# Mutating a minibinder against a SnoaL-like protein

The target was a SnoaL-like protein from Planococcaceae.

Target sequence: MNADQLLATADVESVDSALKEYGDNASILVHPEMLNRMMEHFPDIFTKQGETIHYRSTHAISVHNGKDGAIEVLEVG

Starting binder: SRRITFPEEAALEAVEVVLAELGHPSIRPTLEVEGDVLVFTLSSEDGEPLSETDPEIRDVIAEIERVFRGRNVRIRVV

Predicted complex (target, then binder):
């Protein structure tokens, strides 16, 4: 497993774990470079709906260009 | 909101893979998380100092930066 695949896998696992705590009302905020890598290695779990990408059919994805690269799970309010 | 913590074990494993693929299995990485910055320290197993101006070390640094794109990383050599 190469380094890109290792990190993409770890990111998906971390997102899935966080989503179990939030349920269907959660959205995901992520750096576009990290999103692109996850989509490259796990294309089947991302769905495009117009200009919006959904994670596992349910969770809307928003992007940010912050330098910290954090992934954040947000409750949709 | 909830910020997802970075999986440190996976981060170190990724750097170890980079080092091995670039031909430096004797370089040891350590990771310290300082706020939102991943600080990797690279050292030689044999204790010889590493140099940031060495082209081979610069190649390692560049590949780590590429692999961790989108994240805030800092790479030190000793």
């Amino acid at each position: 497993m190469n380094a890109d695949q290792l990190l993409a896998t770890a990111d998906v696992e971390s997102v899935d774990s966080a989503l179990k705590e939030y349920g269907d009302n959660a959205s995901i905020l992520v750096h576009p470079e990290m999103l692109n890598r996850m989509m490259e290695h796990f294309p089947d779990i991302f769905t495009k709906q117009g200009e919006t990408i959904h994670y596992r059919s349910t969770h809307a994805i928003s992007v940010h260009n912050g330098k910290d690269g954090a992934i954040e799970v947000l409750e949709v309010g | 909101s909830r910020r997802i913590t970075f999986p440190e074990e996976a981060a170190l494993e990724a750097v170890e893979v980079v080092l091995a693929e670039l031909g430096h299995p004797s370089i040891r990485p350590t990771l310290e998380v300082e706020g939102d910055v991943l600080v990797f320290t690279l050292s030689s197993e044999d204790g010889e100092p590493l140099s940031e101006t060495d082209p081979e070390i610069r190649d390692v640094i560049a590949e780590i930066e590429r692999v961790f794109r989108g994240r805030n990383v800092r790479i030190r050599v000793v």

All structures and binding effects here were computed, not measured.

## Round 1: S1H and R71M

Binder loop residue S1 hydrogen-bonded to target E72 and touched L74. R71, in another binder loop, formed a salt bridge with target D11 and lay against M34 and G69, near the like-charged R37. Flag on S1H with R71M: possible no-op for predicted affinity.

H1 kept the serine's contacts, while M71 touched only target M34. Losing the salt bridge may have offset relief from repulsion. The starting design remained the current lead.

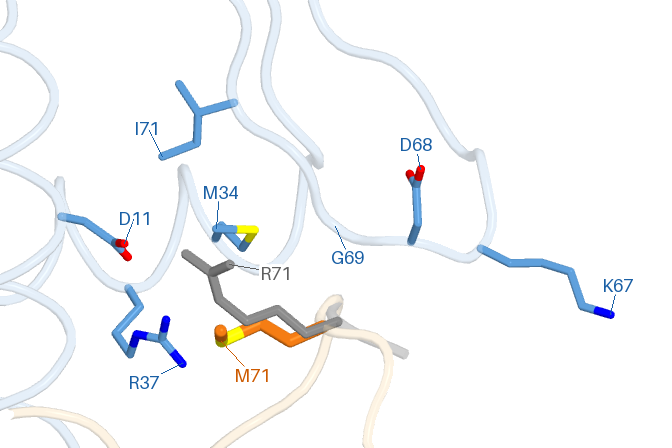
R71M, with the old side chain in gray, the new one in orange, and target residues including D11, M34 and R37 in blue. Dashes in these pictures mark polar contacts in a single prediction; the text goes by what most predictions agree on, which may be fewer bonds.

## Round 2: I4A and R71F

Binder loop residue I4 nestled among target S14, V15, A18, I71 and V73, and R71 paired with target D11. The double mutant was predicted to bind about as well as the current lead and was not kept.

A4 retained target S14 and the backbone hydrogen bond with I71, and the backbone of binder T5 gained a bond to S14. F71 only grazed the target. Opposing effects could have cancelled.

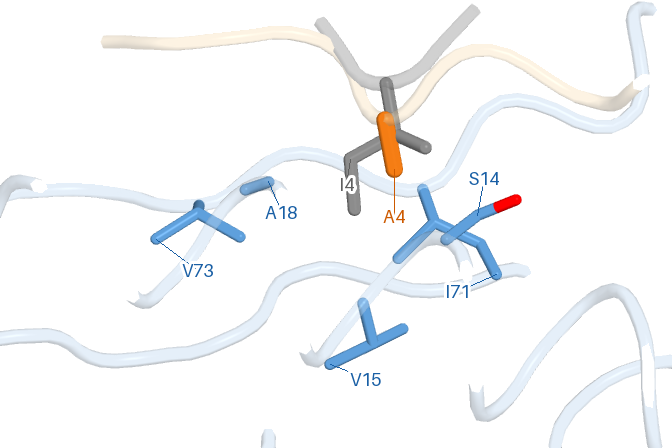
I4A beside target S14, V15, A18, I71 and V73.

## Round 3: P7Q and V17L

Binder loop residue P7 rested on target A10, and V17 in helix 1 touched target N2 and A3. Carrying P7Q and V17L, the modelled complex appeared more stable than with the current lead, and both mutations were carried forward.

Q7 added hydrogen bonds to target S14 and the A10 backbone, while L17 extended its reach to target L6. Either the polar anchoring or the extra hydrophobic packing could explain the gain.

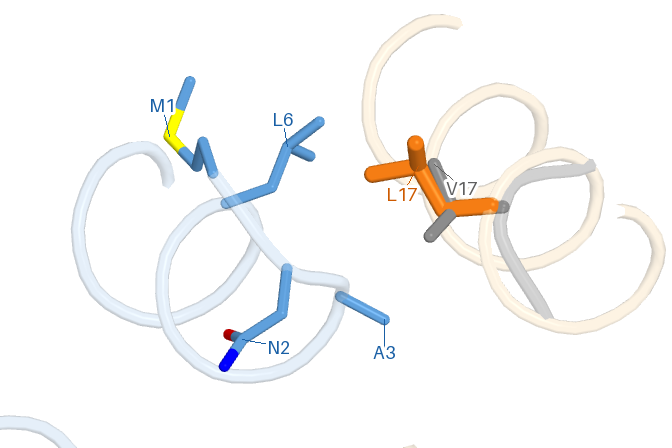
V17L beside target M1, N2, A3 and L6.

## Round 4: A14M

A14, in binder helix 1, sat against target A3 and L7. When it became methionine, predicted binding went down sharply.

The binder could not be placed reliably on the target. Alanine's methyl group probably occupied a tight space with no room for a long side chain.

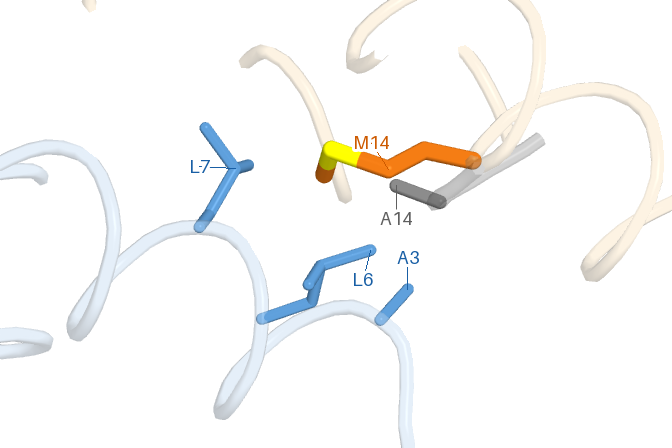
A14M beside target A3, L6 and L7.

## Round 5: A14E

The same binder alanine, facing target A3 and L7, became glutamate. With A14E in place, predicted binding fell far below that of the current lead.

No dependable bound arrangement emerged. Beyond its extra bulk, glutamate would likely have had to bury a charge against nonpolar side chains.

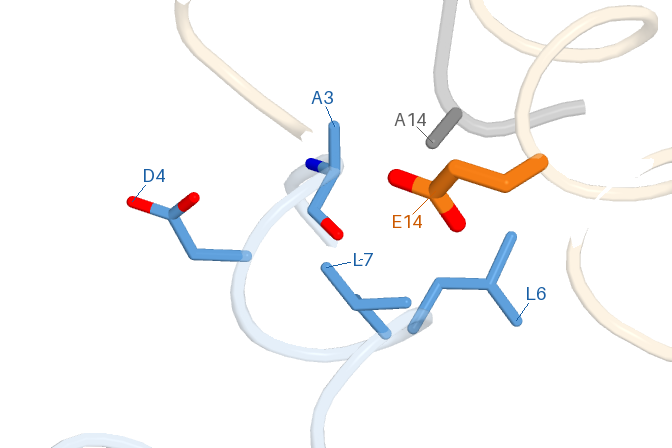
A14E beside target A3, D4, L6 and L7.

## Round 6: A10F and A14G

In binder helix 1, A10 lightly brushed target L6, L7 and A10, while A14 met target A3 and L7. Flag on A10F with A14G: possible loss of predicted affinity.

F10 settled against target L6 and A10, but G14 made little contact and binder Q7 lost its hydrogen bond to target S14. The ring may have disturbed that bond, and glycine may have weakened both the packing and the helix.

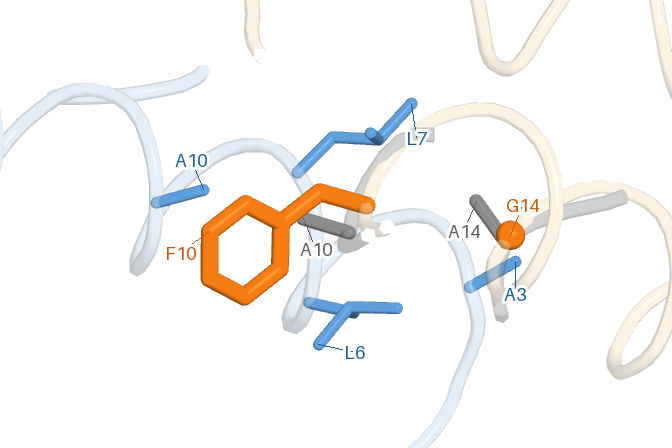
A10F and A14G beside target A3, L6, L7 and A10.

## Round 7: V67E

V67, in binder helix 2, touched target A3 and hydrogen-bonded through its backbone to target R37. The V67E variant was predicted to bind about the same as the current lead and was set aside.

E67 gained a salt bridge with target R37 but sat near the negative D4. Binder R66 lost its bridge to D4, and L17 lost contact with target L6, so gains and losses plausibly balanced.

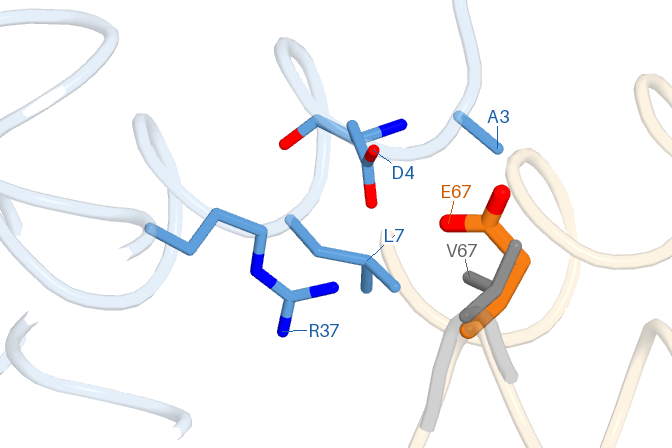
V67E beside target A3, D4, L7 and R37.

## Round 8: S1L and V67W

In the current lead, S1 touched target L74 and V67 lay against target A3. Carrying S1L and V67W, the modelled complex appeared far less stable.

There was no trustworthy placement from which to read contacts. Tryptophan may have crowded the target helix around A3, though its effect was not separated from that of S1L.

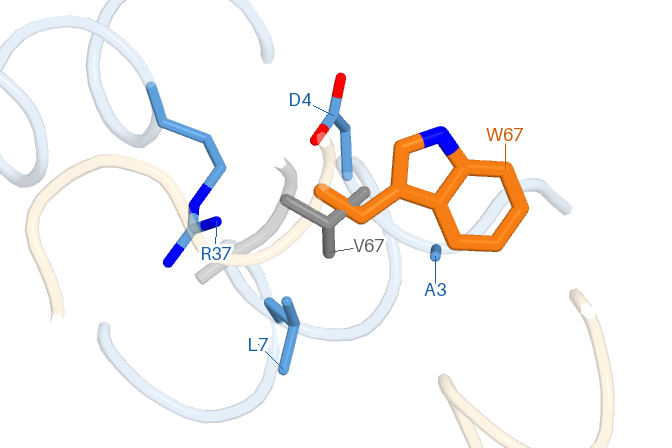
V67W beside target A3, D4, L7 and R37.

## Round 9: Q7T and A14V

Binder Q7 hydrogen-bonded to target A10 and S14, and binder A14 fitted against target A3 and L7. When Q7T and A14V were made, predicted binding went down.

T7 held no lasting contact, and V14 met target L6 and L7 but not A3. Threonine was probably too short to replace glutamine's bonds, and the branched valine may have shifted the helix.

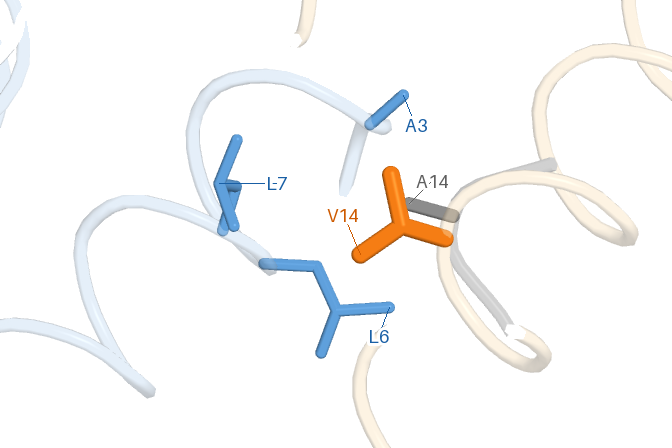
A14V beside target A3, L6 and L7.

## Round 10: R69H

Binder loop residue R69 formed salt bridges with target D4 and E33, close to R37. With R69H in place, predicted binding fell.

H69 still touched target E33 but made neither bridge. A shorter, mostly neutral histidine seemed a poor substitute for arginine between two acidic residues.

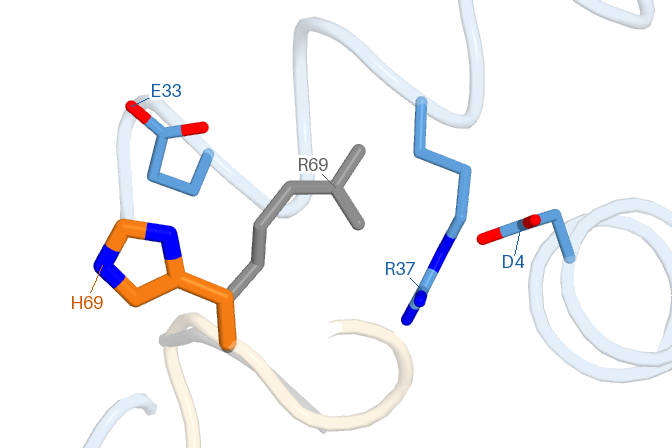
R69H beside target D4, E33 and R37.

## Round 11: I4A and F6R

Binder I4 contacted target S14, V15, A18, I71 and V73, whereas F6, in the same loop, had no consistent partner. Flag on I4A with F6R: possible affinity loss in the prediction.

R6 formed a salt bridge with target E13, but A4 lost steady contact, binder S1 left target L74, and binder R2 left target E21 and Y22. The new charge pair may have drawn the loop out of position.

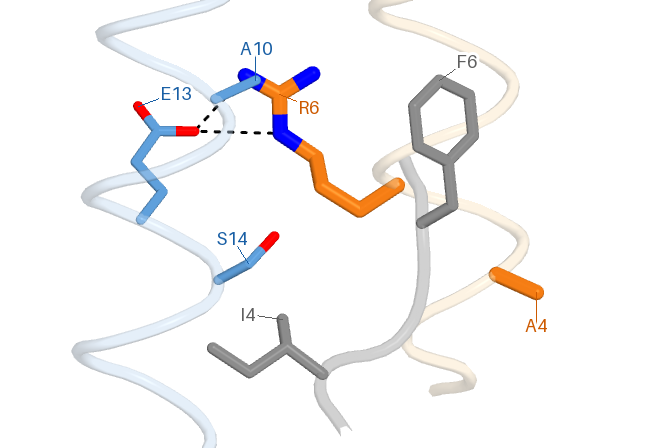
I4A and F6R near target A10, E13 and S14, with the old binder overlaid on the new pose.

## Round 12: R3Q and R71F

Binder loop residue R3 touched target A70, while R71 paired with target D11 and leaned on M34. The variant with R3Q and R71F was predicted to bind worse than the current lead.

Q3 touched target E72 instead, and F71 touched only target G69. Removing two positive charges near an acidic surface may have been the cost.

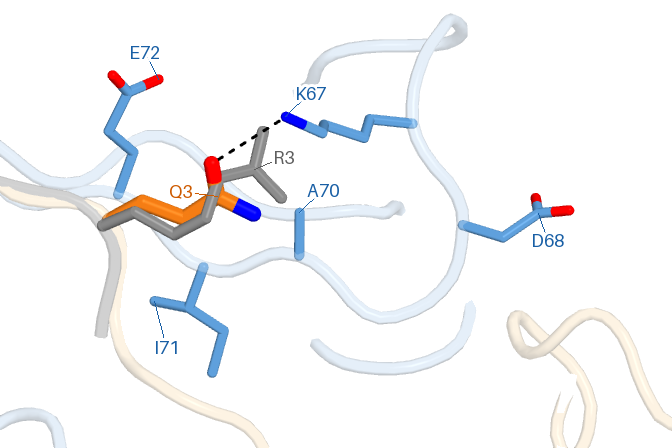
R3Q beside target D68, A70 and E72.

## Round 13: R3S and F68Y

Binder R3 lay against target A70, and F68 in helix 2 against target L7. Carrying R3S and F68Y, the computed complex appeared less stable than with the current lead.

S3 scarcely reached the target, while Y68 kept the L7 contact. Either the lost arginine or a polar hydroxyl near a hydrophobic patch could have been responsible.

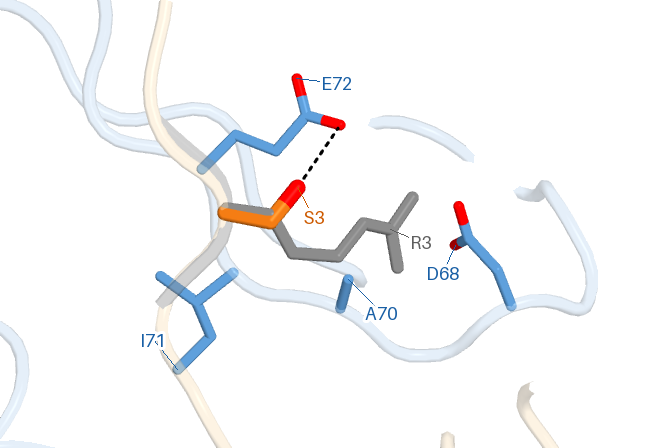
R3S beside target D68, A70, I71 and E72.

## Round 14: R2K and V18M

Binder loop residue R2 formed a salt bridge with target E21, touched Y22 and shared a backbone hydrogen bond with V73. V18, in binder helix 1, skimmed target A3. When R2K and V18M were made, predicted binding went down.

K2 preserved the arginine's partners. M18 pressed against target A3, while binder L17 lost target A3 and L6, suggesting that methionine displaced its neighbor. Neither mutation was tested alone.

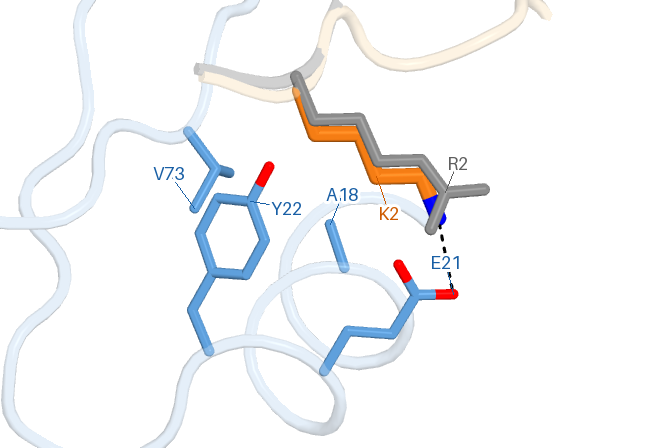
R2K beside target A18, E21, Y22 and V73.

## Round 15: R71Q

Binder R71 paired with target D11 and touched M34. With R71Q in place, predicted binding stayed about level, and the current lead was retained.

Q71 kept target M34 and hydrogen-bonded to R37. That bond may have compensated for the lost salt bridge at a site flanked by both charges.

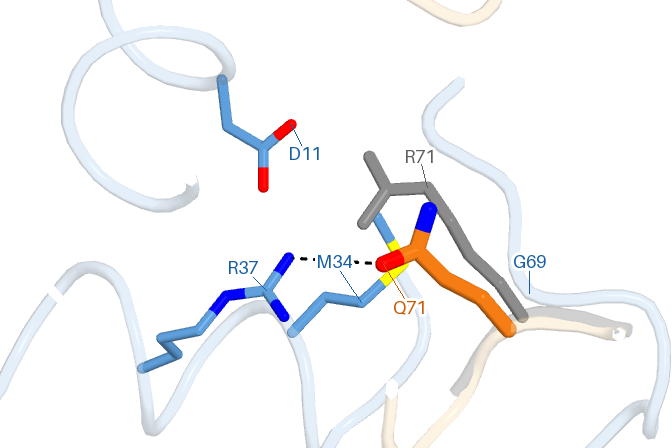
R71Q beside target D11, M34, R37 and G69.

## Round 16: A10W

Binder A10 made only glancing contact with target L6, L7 and A10. Flag on A10W: possible loss of computed affinity.

W10 lay against target A10 and E13, but binder Q7 lost its hydrogen bond to target S14, as in round 6. A large ring here seemed to add packing at the expense of a nearby polar contact.

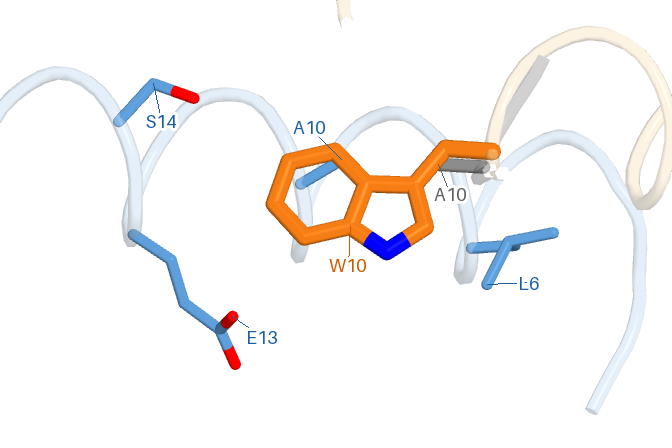
A10W beside target L6, A10, E13 and S14.

## Round 17: F68L

The ring of binder F68 rested on target L7. The F68L variant was predicted to bind worse than the current lead.

L68 also touched target L7, so the contacts alone did not explain the loss. The smaller leucine may have filled the space less completely.

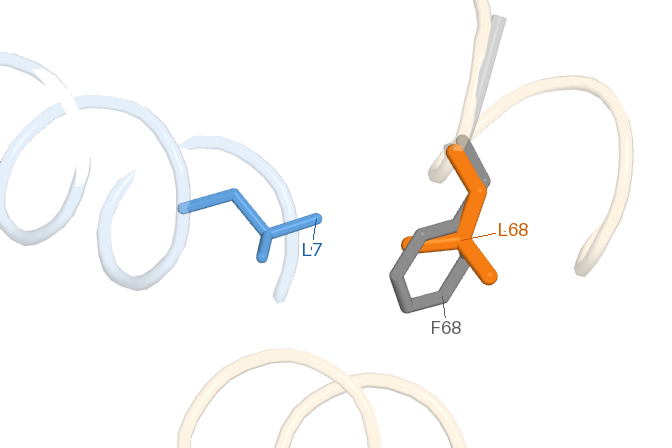
F68L beside target L7.

## Round 18: I4A

Binder I4 touched target S14, V15, A18, I71 and V73, with a backbone hydrogen bond to I71. Carrying I4A alone, the modelled complex appeared more stable than with the current lead, and the mutation was carried forward.

A4 kept only target S14 and I71, including the backbone bond, while the backbone of binder T5 gained a bond to S14. A smaller side chain may have let the loop sit closer. In rounds 2 and 11, the accompanying mutations, or round 2's different background, could have masked this benefit.

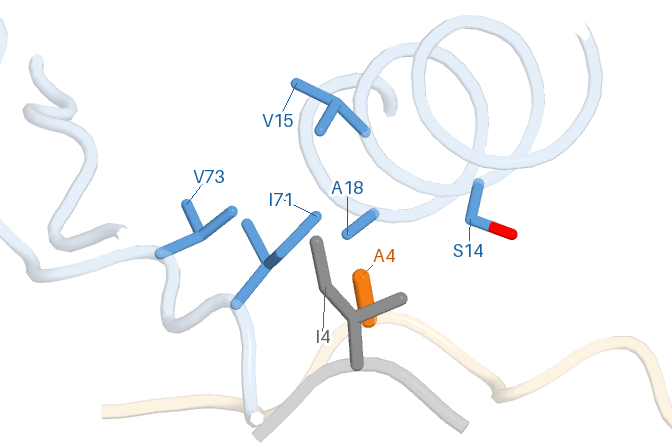
I4A beside target S14, V15, A18, I71 and V73.

## Round 19: R2I and A4W

Binder R2 engaged target A18, E21, Y22 and V73, and binder A4 sat against target S14 and I71. When R2I and A4W were made, predicted binding went down.

I2 moved to target E72 and L74, and W4 to target D68. Both positions lost their backbone bonds, and the salt bridges to target E21 and D68 disappeared, as did binder T5's bond to target S14. Lost charge and added bulk probably pushed the loop out of register.

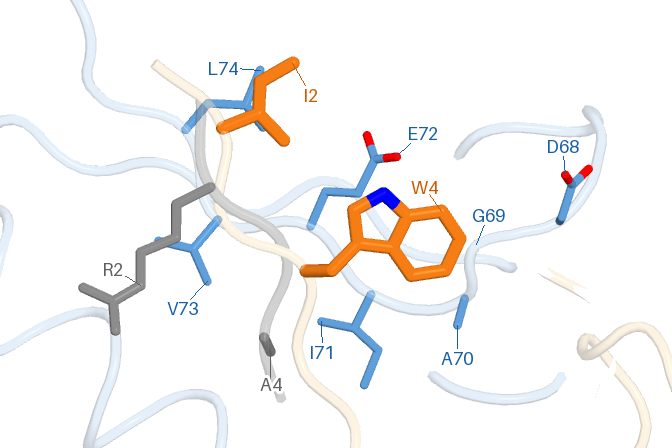
R2I and A4W beside the target stretch from D68 to L74.

## The design carrying I4A, P7Q and V17L

The best design came from round 18 and was predicted to bind far better than the starting binder.

Final binder: SRRATFQEEAALEAVELVLAELGHPSIRPTLEVEGDVLVFTLSSEDGEPLSETDPEIRDVIAEIERVFRGRNVRIRVV

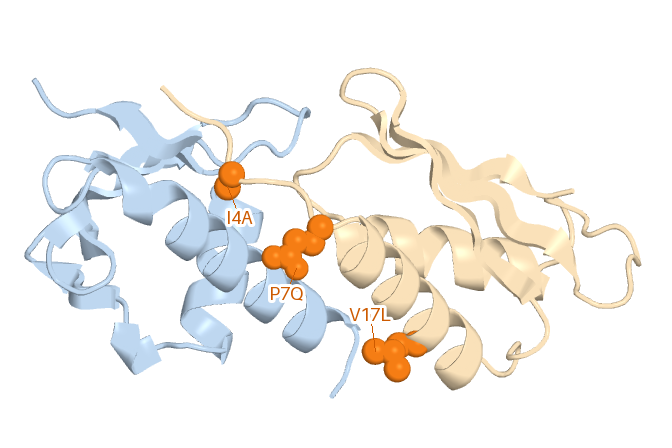
The final complex, with the target in pale blue, the binder in pale orange, and the side chains changed by I4A, P7Q and V17L as orange spheres.

The predictions favored an N-terminal binder loop held by backbone hydrogen bonds to target I71, V73 and S14. Arginines at binder positions 2 and 3 complemented target E21, D68 and E72. Alanine at position 4 outperformed isoleucine despite touching less, and glutamine at position 7 reached target A10 and S14.

Against target A3, L6 and L7, they favored closely fitted nonpolar side chains: binder A14, L17 and F68, although L17's benefit was never separated from Q7's. Nearby, binder R69 supplied a long, positive side chain for target D4 and E33. Binder position 71 tolerated glutamine and position 67 glutamate, without gain.

The predictions argued most strongly against methionine or glutamate at binder position 14, and against S1L combined with V67W. They also disfavored large rings at position 10, leucine at 68, histidine at 69, and combinations that pulled the N-terminal loop away from its backbone partners.